# Mutating a nanobody against an FeS cluster biogenesis domain-containing protein

Target, an FeS cluster biogenesis domain-containing protein: MELHISSLAKERLKKSLGDQPGYFKLFYDTEGCGCNGIIVILIVDQPEQFDVEIDSNLFPFLVDPKQQHNLDESMKLDAEENYPAYKLSSDSNSFGSNIRVRDIRGSKTTTDESSSCLLS

Starting nanobody, numbered sequentially along the chain: EVQLVESGGGVVQPGRSLRLSCAASGFSLSHSLMHWVRQAPGKGLEWIGNIWGDGDINYNPSLKSLVTISRDDSTNTLYLQMNSLRAEDTAIYYCARSLGYVPPSYPGLLPYWGKGTLVTVSS

In silico complex, binder last:
């Protein structure tokens, strides 16, 4: 499983890390809505016990192996030009076009901007 | 199994140059954030610089004029070129791999380290 990160996406991900230790994790969130899952990019302090690495052209991302089946073997991550959002896609699928970073490091509570799933 | 093996250390005279190598196995340098870190006798860890998987390199500002980081992806080897060595550059030099991001101010948080290679600058 590989992740190809665009130049713009790399720069924005580096900014989101700031000057703190952290790991990027692709999280397929199905818990909050009862519709198809949405992808979130988490920043976490440490890997979960069974997290696996996804190779990338930057450094490894994490994923829960129970969620790997929701993803493809080769994917690309792009950033939106004028908005703090990302797109995740493969040659055959789109996994989302309004993907956000949620920083959950430490005791810091990230602002939960929109975790709701709306029937549309 | 990640393995990192530093080499190229030794005793050198002040003013000389030295090139350290870090042979990596079990992963690709082009998919990793790699660091050089050193520890002088009786002192804490000092971050030298890093290189991102895409080849972006950052240096400790106080060392930037003295060191050059480079990488050979075909041999999966990381290099540290050091110039105009001084007695205060005597240290054990380590290469290290991040799984996540480790900022320059926290080099002790790096999870994978080589055994290090000793550089002694002595007249």
């Amino acid at each position: 499983m590989e992740l190809h990160i665009s130049s713009l996406a790399k720069e924005r991900l580096k900014k989101s890390l700031g000057d703190q230790p952290g790991y990027f994790k692709l999280f397929y969130d199905t818990e909050g809505c009862g519709c198809n899952g949405i992808i979130v990019i988490l920043i976490v302090d440490q890997p979960e016990q069974f997290d696996v690495e996804i190779d990338s052209n930057l450094f490894p991302f994490l994923v829960d192996p129970k969620q790997q089946h929701n993803l493809d073997e080769s994917m690309k991550l792009d950033a939106e030009e004028n908005y703090p959002a990302y797109k995740l896609s493969s040659d055959s699928n789109s996994f989302g076009s309004n993907i956000r970073v949620r920083d959950i490091r430490g005791s810091k509570t990230t602002t939960d901007e929109s975790s709701s799933c709306l029937l549309s | 199994e990640v393995q990192l093996v530093e080499s190229g250390g030794g005793v050198v005279q002040p003013g000389r140059s030295l090139r350290l190598s870090c042979a990596a196995s079990g992963f690709s340098l082009s998919h990793s954030l790699m660091h050089w870190v050193r520890q002088a006798p009786g002192k804490g860890l000092e971050w030298i610089g890093n290189i991102w998987g895409d080849g972006d390199i950052n240096y400790n500002p106080s060392l930037k004029s003295l060191v050059t980081i480079s990488r050979d992806d075909s041999t999966n080897t990381l290099y540290l070129q050091m110039n105009s060595l001084r007695a205060e550059d005597t240290a054990i030099y380590y290469c290290a791999r991040s799984l996540g991001y480790v900022p320059p101010s926290y080099p002790g948080l790096l999870p994978y380290w080589g055994k290090g290679t000793l550089v002694t600058v002595s007249s």

Every structure and outcome here comes from computer prediction, with nothing measured in a laboratory.

## Mutant 1

Q: The starting nanobody is the first template. Its Gly53 hydrogen-bonds to target Leu58, backbone to backbone. Its Tyr101 bonds likewise to target Gly22 and lies against Leu17, Gln20 and Phe59. What does Gly53Asp + Tyr101Ile do?

A: Predicted binding is greatly reduced, and no reliable complex emerges. Aspartate may crowd the close backbone approach, or isoleucine may fail to cover the surface under the ring.

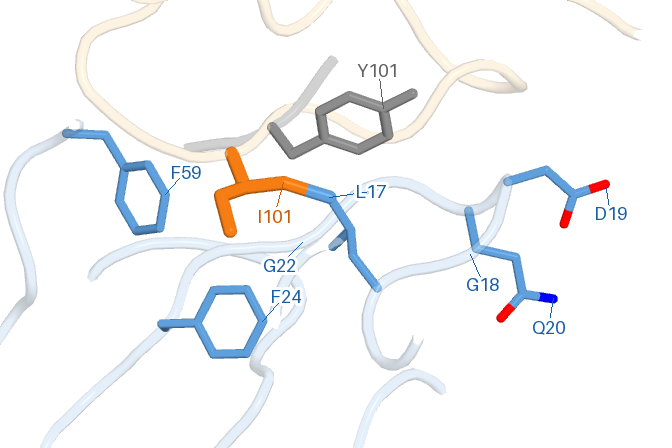
Tyr101Ile, with the old side chain gray, the new one orange, and target residues including Leu17, Gln20 and Phe59 blue. Dashes in these pictures mark polar contacts in a single prediction; a bond that most other predictions lack is treated as absent in the text.

## Mutant 2

Q: In CDR1, His31 touches and hydrogen-bonds to target Asp55, Ser32 grazes target Leu58 and Phe59, and Leu33 rests on that same Phe59. How does His31Arg + Ser32Asn + Leu33Tyr fare?

A: It is strongly disfavored by the calculation, which cannot place the nanobody with confidence. All three side chains grow, so crowding is plausible, but none can be singled out.

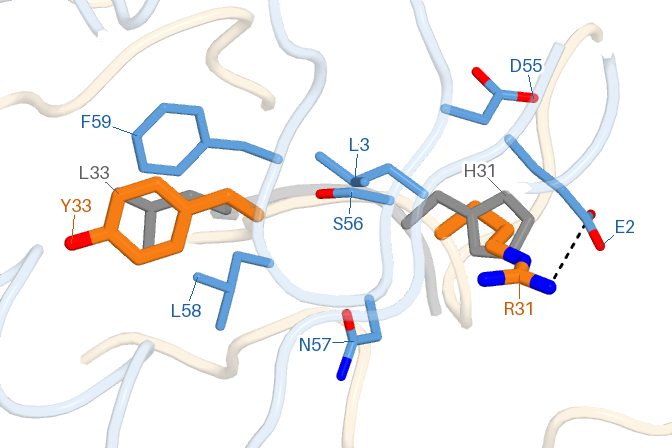
His31Arg and Leu33Tyr near target Asp55, Ser56, Leu58 and Phe59.

## Mutant 3

Q: His31Asp + Gly53Asn + Tyr101Asn changes the partners of target Asp55, Leu58 and the patch around Leu17 and Phe59, respectively. What follows?

A: The mutant is predicted to bind far more weakly, and its position on the target is uncertain. Asp31 might repel target Asp55, and a small polar asparagine seems a poor cover for a largely hydrophobic patch.

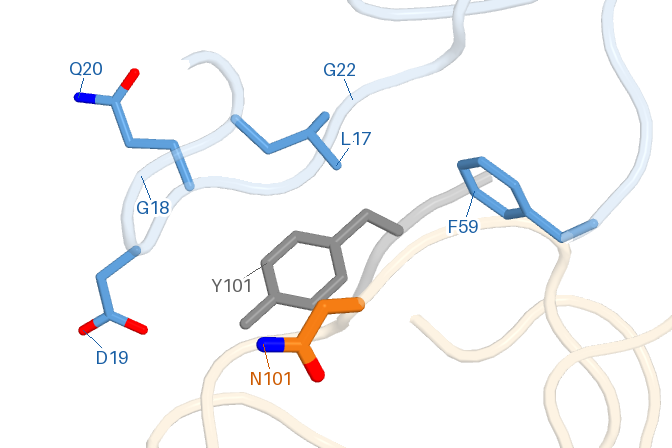
Tyr101Asn, laid onto the template's pose, beside target Leu17, Gln20 and Phe59.

## Mutant 4

Q: Gly100 in CDR3 makes only faint contact with target Gly22, Tyr23 and Phe59. What is the effect of Gly100Phe?

A: Predicted binding is reduced, with no dependable arrangement to inspect. The ring may lack room, or the loop may need the backbone freedom of glycine.

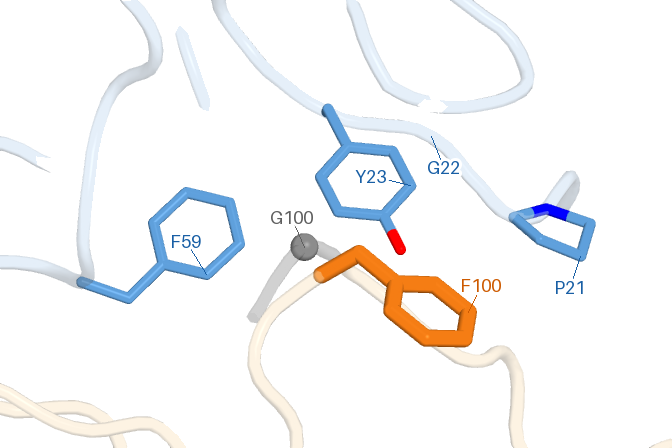
Gly100Phe with target Pro21, Gly22, Tyr23 and Phe59.

## Mutant 5

Q: Ser32 in CDR1 just brushes target Leu58 and Phe59. What happens with Ser32Asn alone?

A: It is predicted to bind better and becomes the template. Asn32 reaches target Pro60, suggesting that the longer side chain fills space left by serine. The result for mutant 2 therefore probably stems from its other mutations or from the combination.

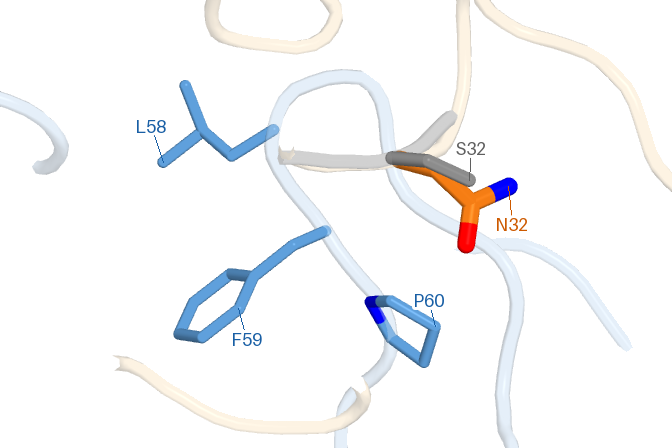
Ser32Asn beside target Leu58, Phe59 and Pro60.

## Mutant 6

Q: The nanobody's Leu33 and Tyr101 both lean on target Phe59, and the tyrosine also covers target Leu17 and Gln20. How does Leu33Tyr + Tyr101His compare with the template?

A: It is predicted to bind far worse and finds no convincing placement. Enlarging one neighbor of target Phe59 while making the other smaller and more polar may spoil their shared fit.

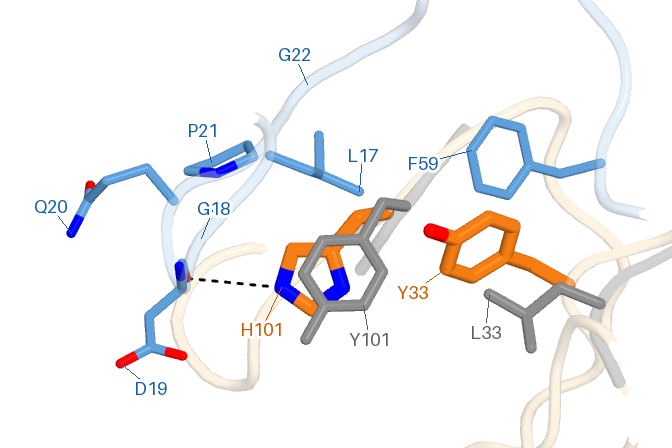
Leu33Tyr and Tyr101His with target Leu17, Gln20, Pro21 and Phe59.

## Mutant 7

Q: Leu33Tyr + Tyr101His + Pro111Gln alters the same two neighbors of target Phe59, along with a CDR3 proline that has no lasting target contact. What is the result?

A: The combination is computed to be highly unfavorable, again without a trustworthy complex. The pair shared with mutant 6 is the likely cause.

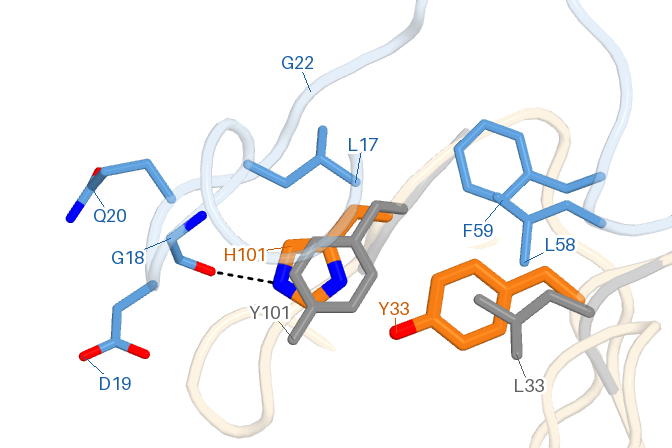
Leu33Tyr and Tyr101His near target Leu17, Gln20, Leu58 and Phe59.

## Mutant 8

Q: Neither Gly108 nor Pro111 in CDR3 touches the target consistently. What does Gly108Phe + Pro111Gln do?

A: Predicted binding is improved, and both mutations enter the template. Gln111 hydrogen-bonds to target Tyr23, which a proline side chain cannot do, while Phe108 makes no stable contact. The new bond is a plausible reason, although either mutation could also act on loop shape.

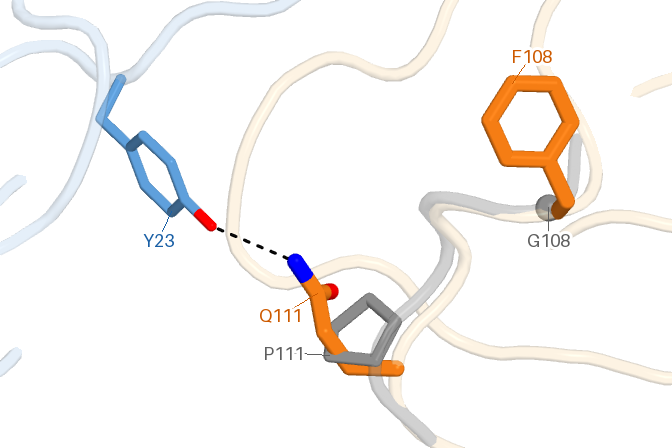
Gly108Phe and Pro111Gln with target Tyr23.

## Mutant 9

Q: In this template, Leu33 only skims target Leu58 and Phe59, Tyr101 still covers target Leu17, Gln20 and Phe59, and Val102 has no regular partner. How does Leu33Tyr + Tyr101His + Val102Ile fare?

A: It is predicted to bind much more weakly. Tyr33 meets target Phe59, and Ile102 grazes target Tyr23. His101 keeps target Leu17 and Gly22 and bonds to the Gly18 backbone, but gives up Gln20 and Phe59.

Elsewhere, the nanobody's Trp52 and Leu99 gain contacts, while its Asp54 loses a salt bridge to target Lys10 and a backbone bond to target Asn57. The losses apparently outweigh the gains.

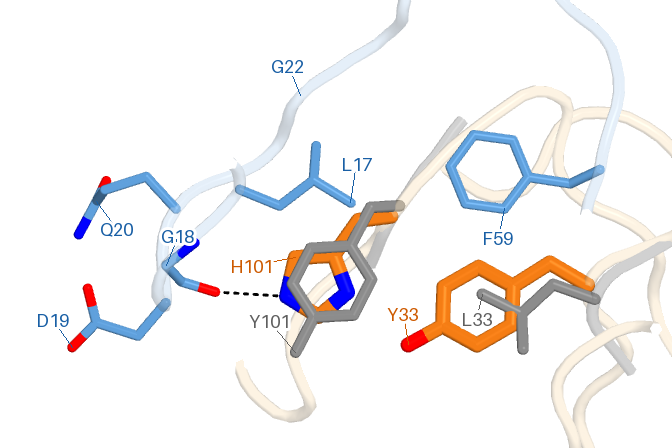
Leu33Tyr and Tyr101His beside target Leu17, Gly18, Gly22 and Phe59.

## Mutant 10

Q: In CDR2, Trp52 lies against target Lys14, Leu58 and Phe59, and Asp54 forms salt bridges with target Lys10 and Lys14. What comes of Trp52Ser + Asp54Asn + Tyr101Phe, which also changes the ring over target Leu17?

A: Predicted binding is sharply reduced, and the model settles on no clear complex. Removing a broad ring and a complementary charge probably costs more than removing the tyrosine hydroxyl, though this mutant cannot separate them.

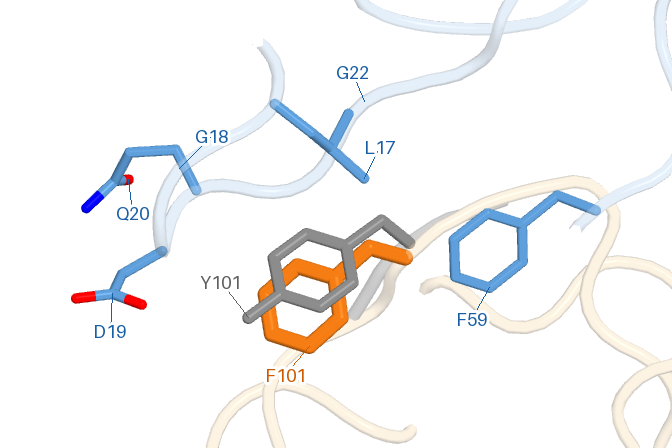
Tyr101Phe with target Leu17, Gln20, Gly22 and Phe59.

## Mutant 11

Q: His31 in CDR1 now sits against target Asp55 and Ser56. What is the effect of His31Ile?

A: It is strongly disfavored by the calculation. Ile31 touches the same two residues, so the contacts do not explain the drop. A branched hydrocarbon may simply suit this polar spot less well than histidine.

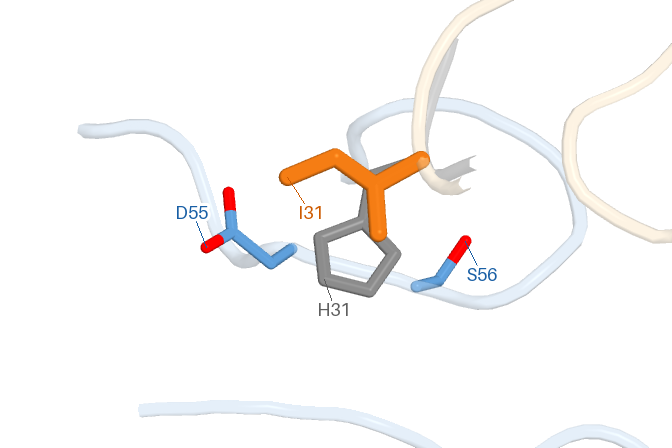
His31Ile next to target Asp55 and Ser56.

## Mutant 12

Q: The nanobody's Ser30 lightly touches target Ser56 and Asn57, its Tyr101 covers target Leu17, Gln20 and Phe59, and its Pro103 lies along target Asp19, Gln20 and Pro21. What does Ser30Met + Tyr101Trp + Pro103Met do?

A: The mutant is predicted to bind far worse. Met30 stays peripheral. Trp101 keeps the backbone bond to target Gly22 but now lies on Lys14 and Leu17, and Met103 retains only target Asp19. The nanobody's Leu33 and Leu99 gain contacts, which seem not to make up for the altered fit of CDR3.

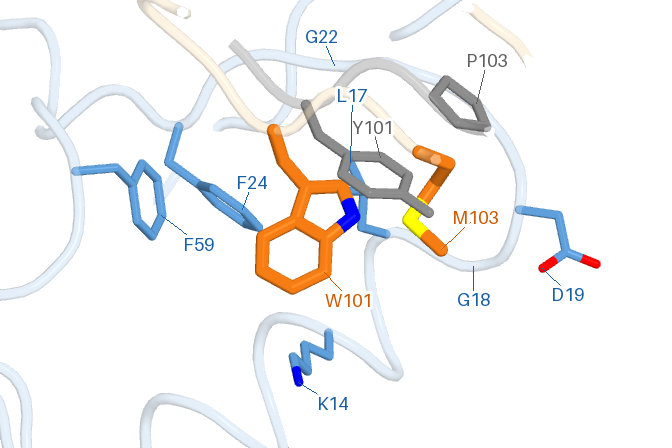
Tyr101Trp and Pro103Met with target Lys14, Leu17, Asp19 and Phe59.

## Mutant 13

Q: Ser30Arg + Pro103Lys puts positive charges in place of the serine near target Ser56 and Asn57 and the proline along target Asp19 to Pro21. What happens?

A: The pair is computed to be very unfavorable. Arg30 hardly engages the target. Lys103 forms a salt bridge with target Asp19 and bonds to the Gly18 backbone, but leaves Gln20 and Pro21. The nanobody's Tyr106 also loses target Pro21, while its Leu99 gains target Tyr23. Proline's compact, rigid shape may matter more here than a charge pair.

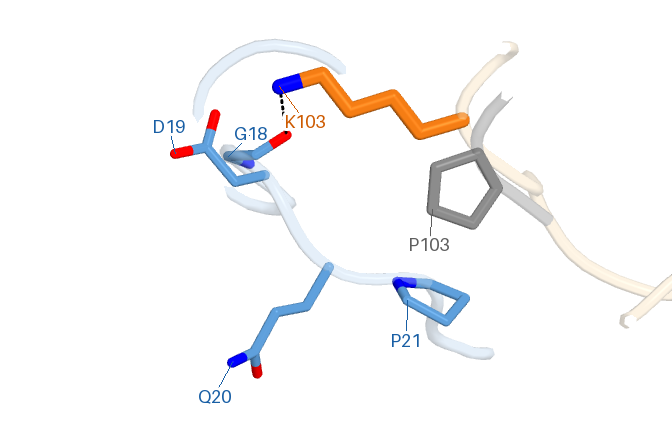
Pro103Lys beside target Gly18, Asp19, Gln20 and Pro21.

## Mutant 14

Q: Pro103 and Tyr106 in CDR3 both press on target Pro21, with Pro103 also meeting target Asp19 and Gln20. How does Pro103Asn + Tyr106Leu fare?

A: Predicted binding is greatly reduced, leaving no reliable contacts to read. Losing both rings may undo the fit around target Pro21, in keeping with the other mutants that replace Pro103.

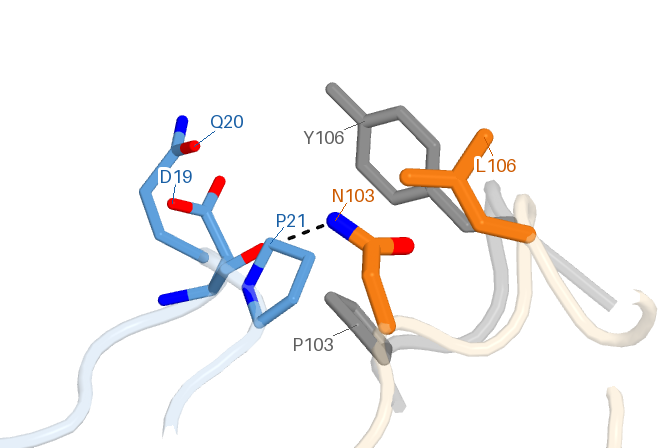
Pro103Asn and Tyr106Leu with target Asp19, Gln20 and Pro21.

## Mutant 15

Q: The nanobody's His31 contacts target Asp55 and Ser56, its Asp56 pairs with target Lys14, and its Tyr101 covers the patch around target Leu17. What follows from His31Val + Asp56Ser + Tyr101Phe?

A: It is predicted to bind much more weakly. Val31 and Phe101 keep the old contacts, and Leu99 gains target Tyr23, but the nanobody's Ser56 offers target Lys14 a hydrogen bond in place of a salt bridge. The lost charge may contribute, as may a hydrocarbon at position 31, echoing mutant 11.

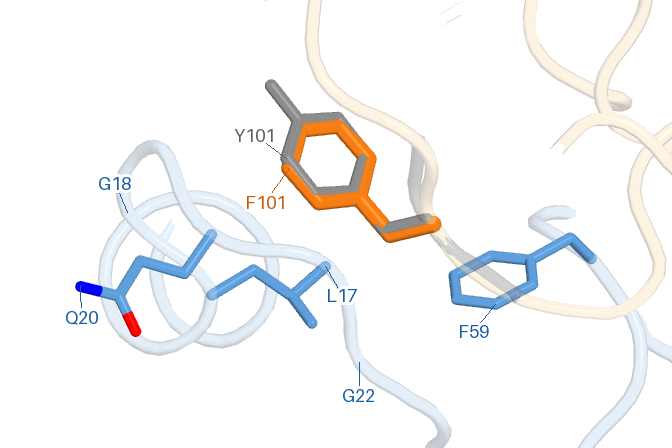
Tyr101Phe near target Leu17, Gly18, Gln20 and Phe59.

## Mutant 16

Q: Trp52 in CDR2 spans target Lys14, Leu58 and Phe59. What does Trp52Ile do alone?

A: It is heavily disfavored by the calculation, and the nanobody has no well-defined position. Isoleucine is also hydrophobic, so the broad, flat shape of tryptophan is probably what counts.

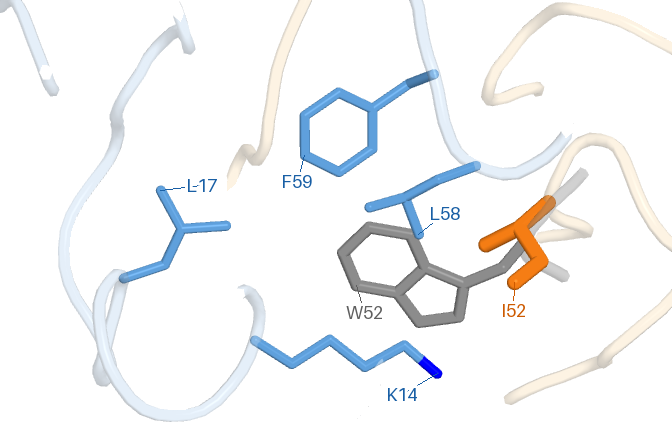
Trp52Ile with target Lys14, Leu17, Leu58 and Phe59.

## Mutant 17

Q: The template's Asn32 lightly contacts target Leu58, Phe59 and Pro60, and its Tyr101 rests on target Leu17, Gln20 and Phe59. How does Asn32Ser + Tyr101Phe compare?

A: It is predicted to bind worse. Ser32 no longer reaches target Pro60, whereas Phe101 keeps the tyrosine's contacts and adds target Asp19. Reversing the gain of mutant 5 is the simplest explanation, though a cost from the missing hydroxyl remains possible.

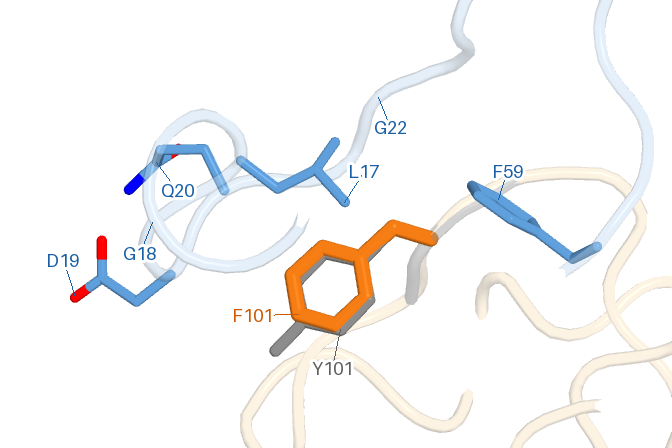
Tyr101Phe beside target Leu17, Asp19, Gln20 and Phe59.

## Mutant 18

Q: Asn58 in CDR2, and Pro107 and Leu110 in CDR3, all lack persistent target contacts. What is the effect of Asn58Asp + Pro107Val + Leu110Ile?

A: The mutant is predicted to bind more tightly and becomes the template. Asp58 forms a salt bridge with target Lys14, while Val107 and Ile110 still have no regular partners. The nanobody's Asp56 gains a salt bridge to target Lys10, and its Asp54 now touches target Leu58. In exchange, its Trp52 loses target Leu58 and its Arg97 loses a salt bridge to target Glu53. More negative charge facing the lysines is the likely benefit, but no mutation here is tested alone.

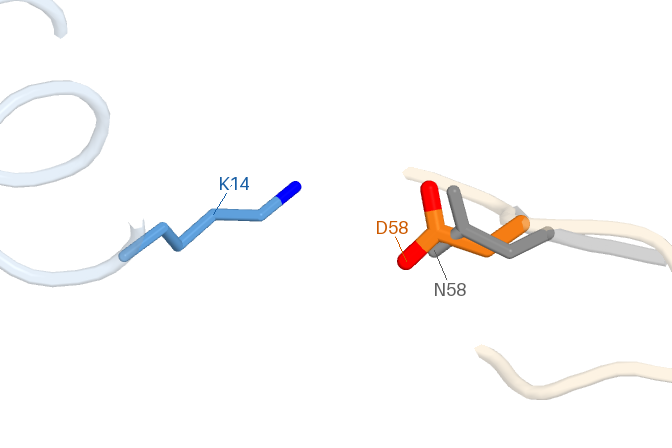
Asn58Asp with target Lys14.

## The resulting nanobody

Mutant 18 is the best design overall and is predicted to bind far better than the starting nanobody. It carries Ser32Asn + Asn58Asp + Pro107Val + Gly108Phe + Leu110Ile + Pro111Gln.

Its sequence: EVQLVESGGGVVQPGRSLRLSCAASGFSLSHNLMHWVRQAPGKGLEWIGNIWGDGDIDYNPSLKSLVTISRDDSTNTLYLQMNSLRAEDTAIYYCARSLGYVPPSYVFLIQYWGKGTLVTVSS

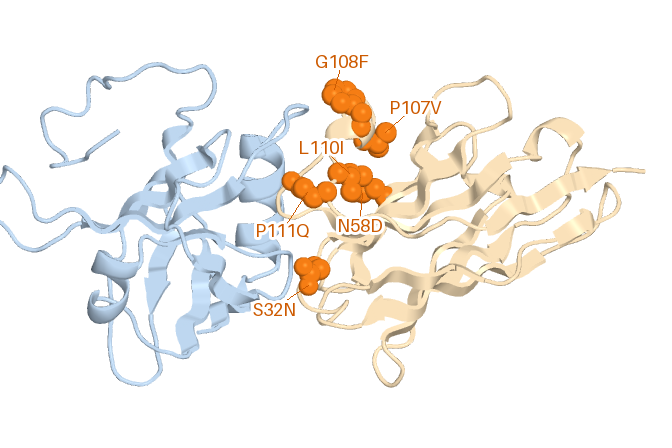
The whole final complex, with the target pale blue, the nanobody pale orange, and side chains that differ from the start as orange spheres.

## What this target wants from a binder

The predictions favor an aromatic center around target Phe59. The nanobody's Trp52 supplies one broad ring, and its Tyr101 supplies another that extends to target Leu17 and Gln20. Phenylalanine at position 101 preserves the modelled contacts but is never tested alone. Backbone bonds from Gly53 to target Leu58, Asp54 to target Asn57 and Tyr101 to target Gly22 accompany this packing.

Around the center, the calculation favors an acidic CDR2, with Asp54, Asp56 and Asp58 facing target Lys10 and Lys14. In CDR3, the best design places Pro103, Tyr106 and Leu109 around target Pro21 and offers Gln111 as a hydrogen-bond partner for target Tyr23. In CDR1, the predictions prefer polar histidine at position 31, beside target Asp55, and asparagine over serine at 32.

Single mutations argue against isoleucine at nanobody positions 31 and 52 and a bulky ring at 100. Combined mutations suggest, less certainly, avoiding tyrosine at 33, replacement of Gly53 or Pro103, much smaller or larger side chains at 101, and loss of the CDR2 charges. Every predicted gain comes from changing positions that had little or no target contact while keeping the central residues in place.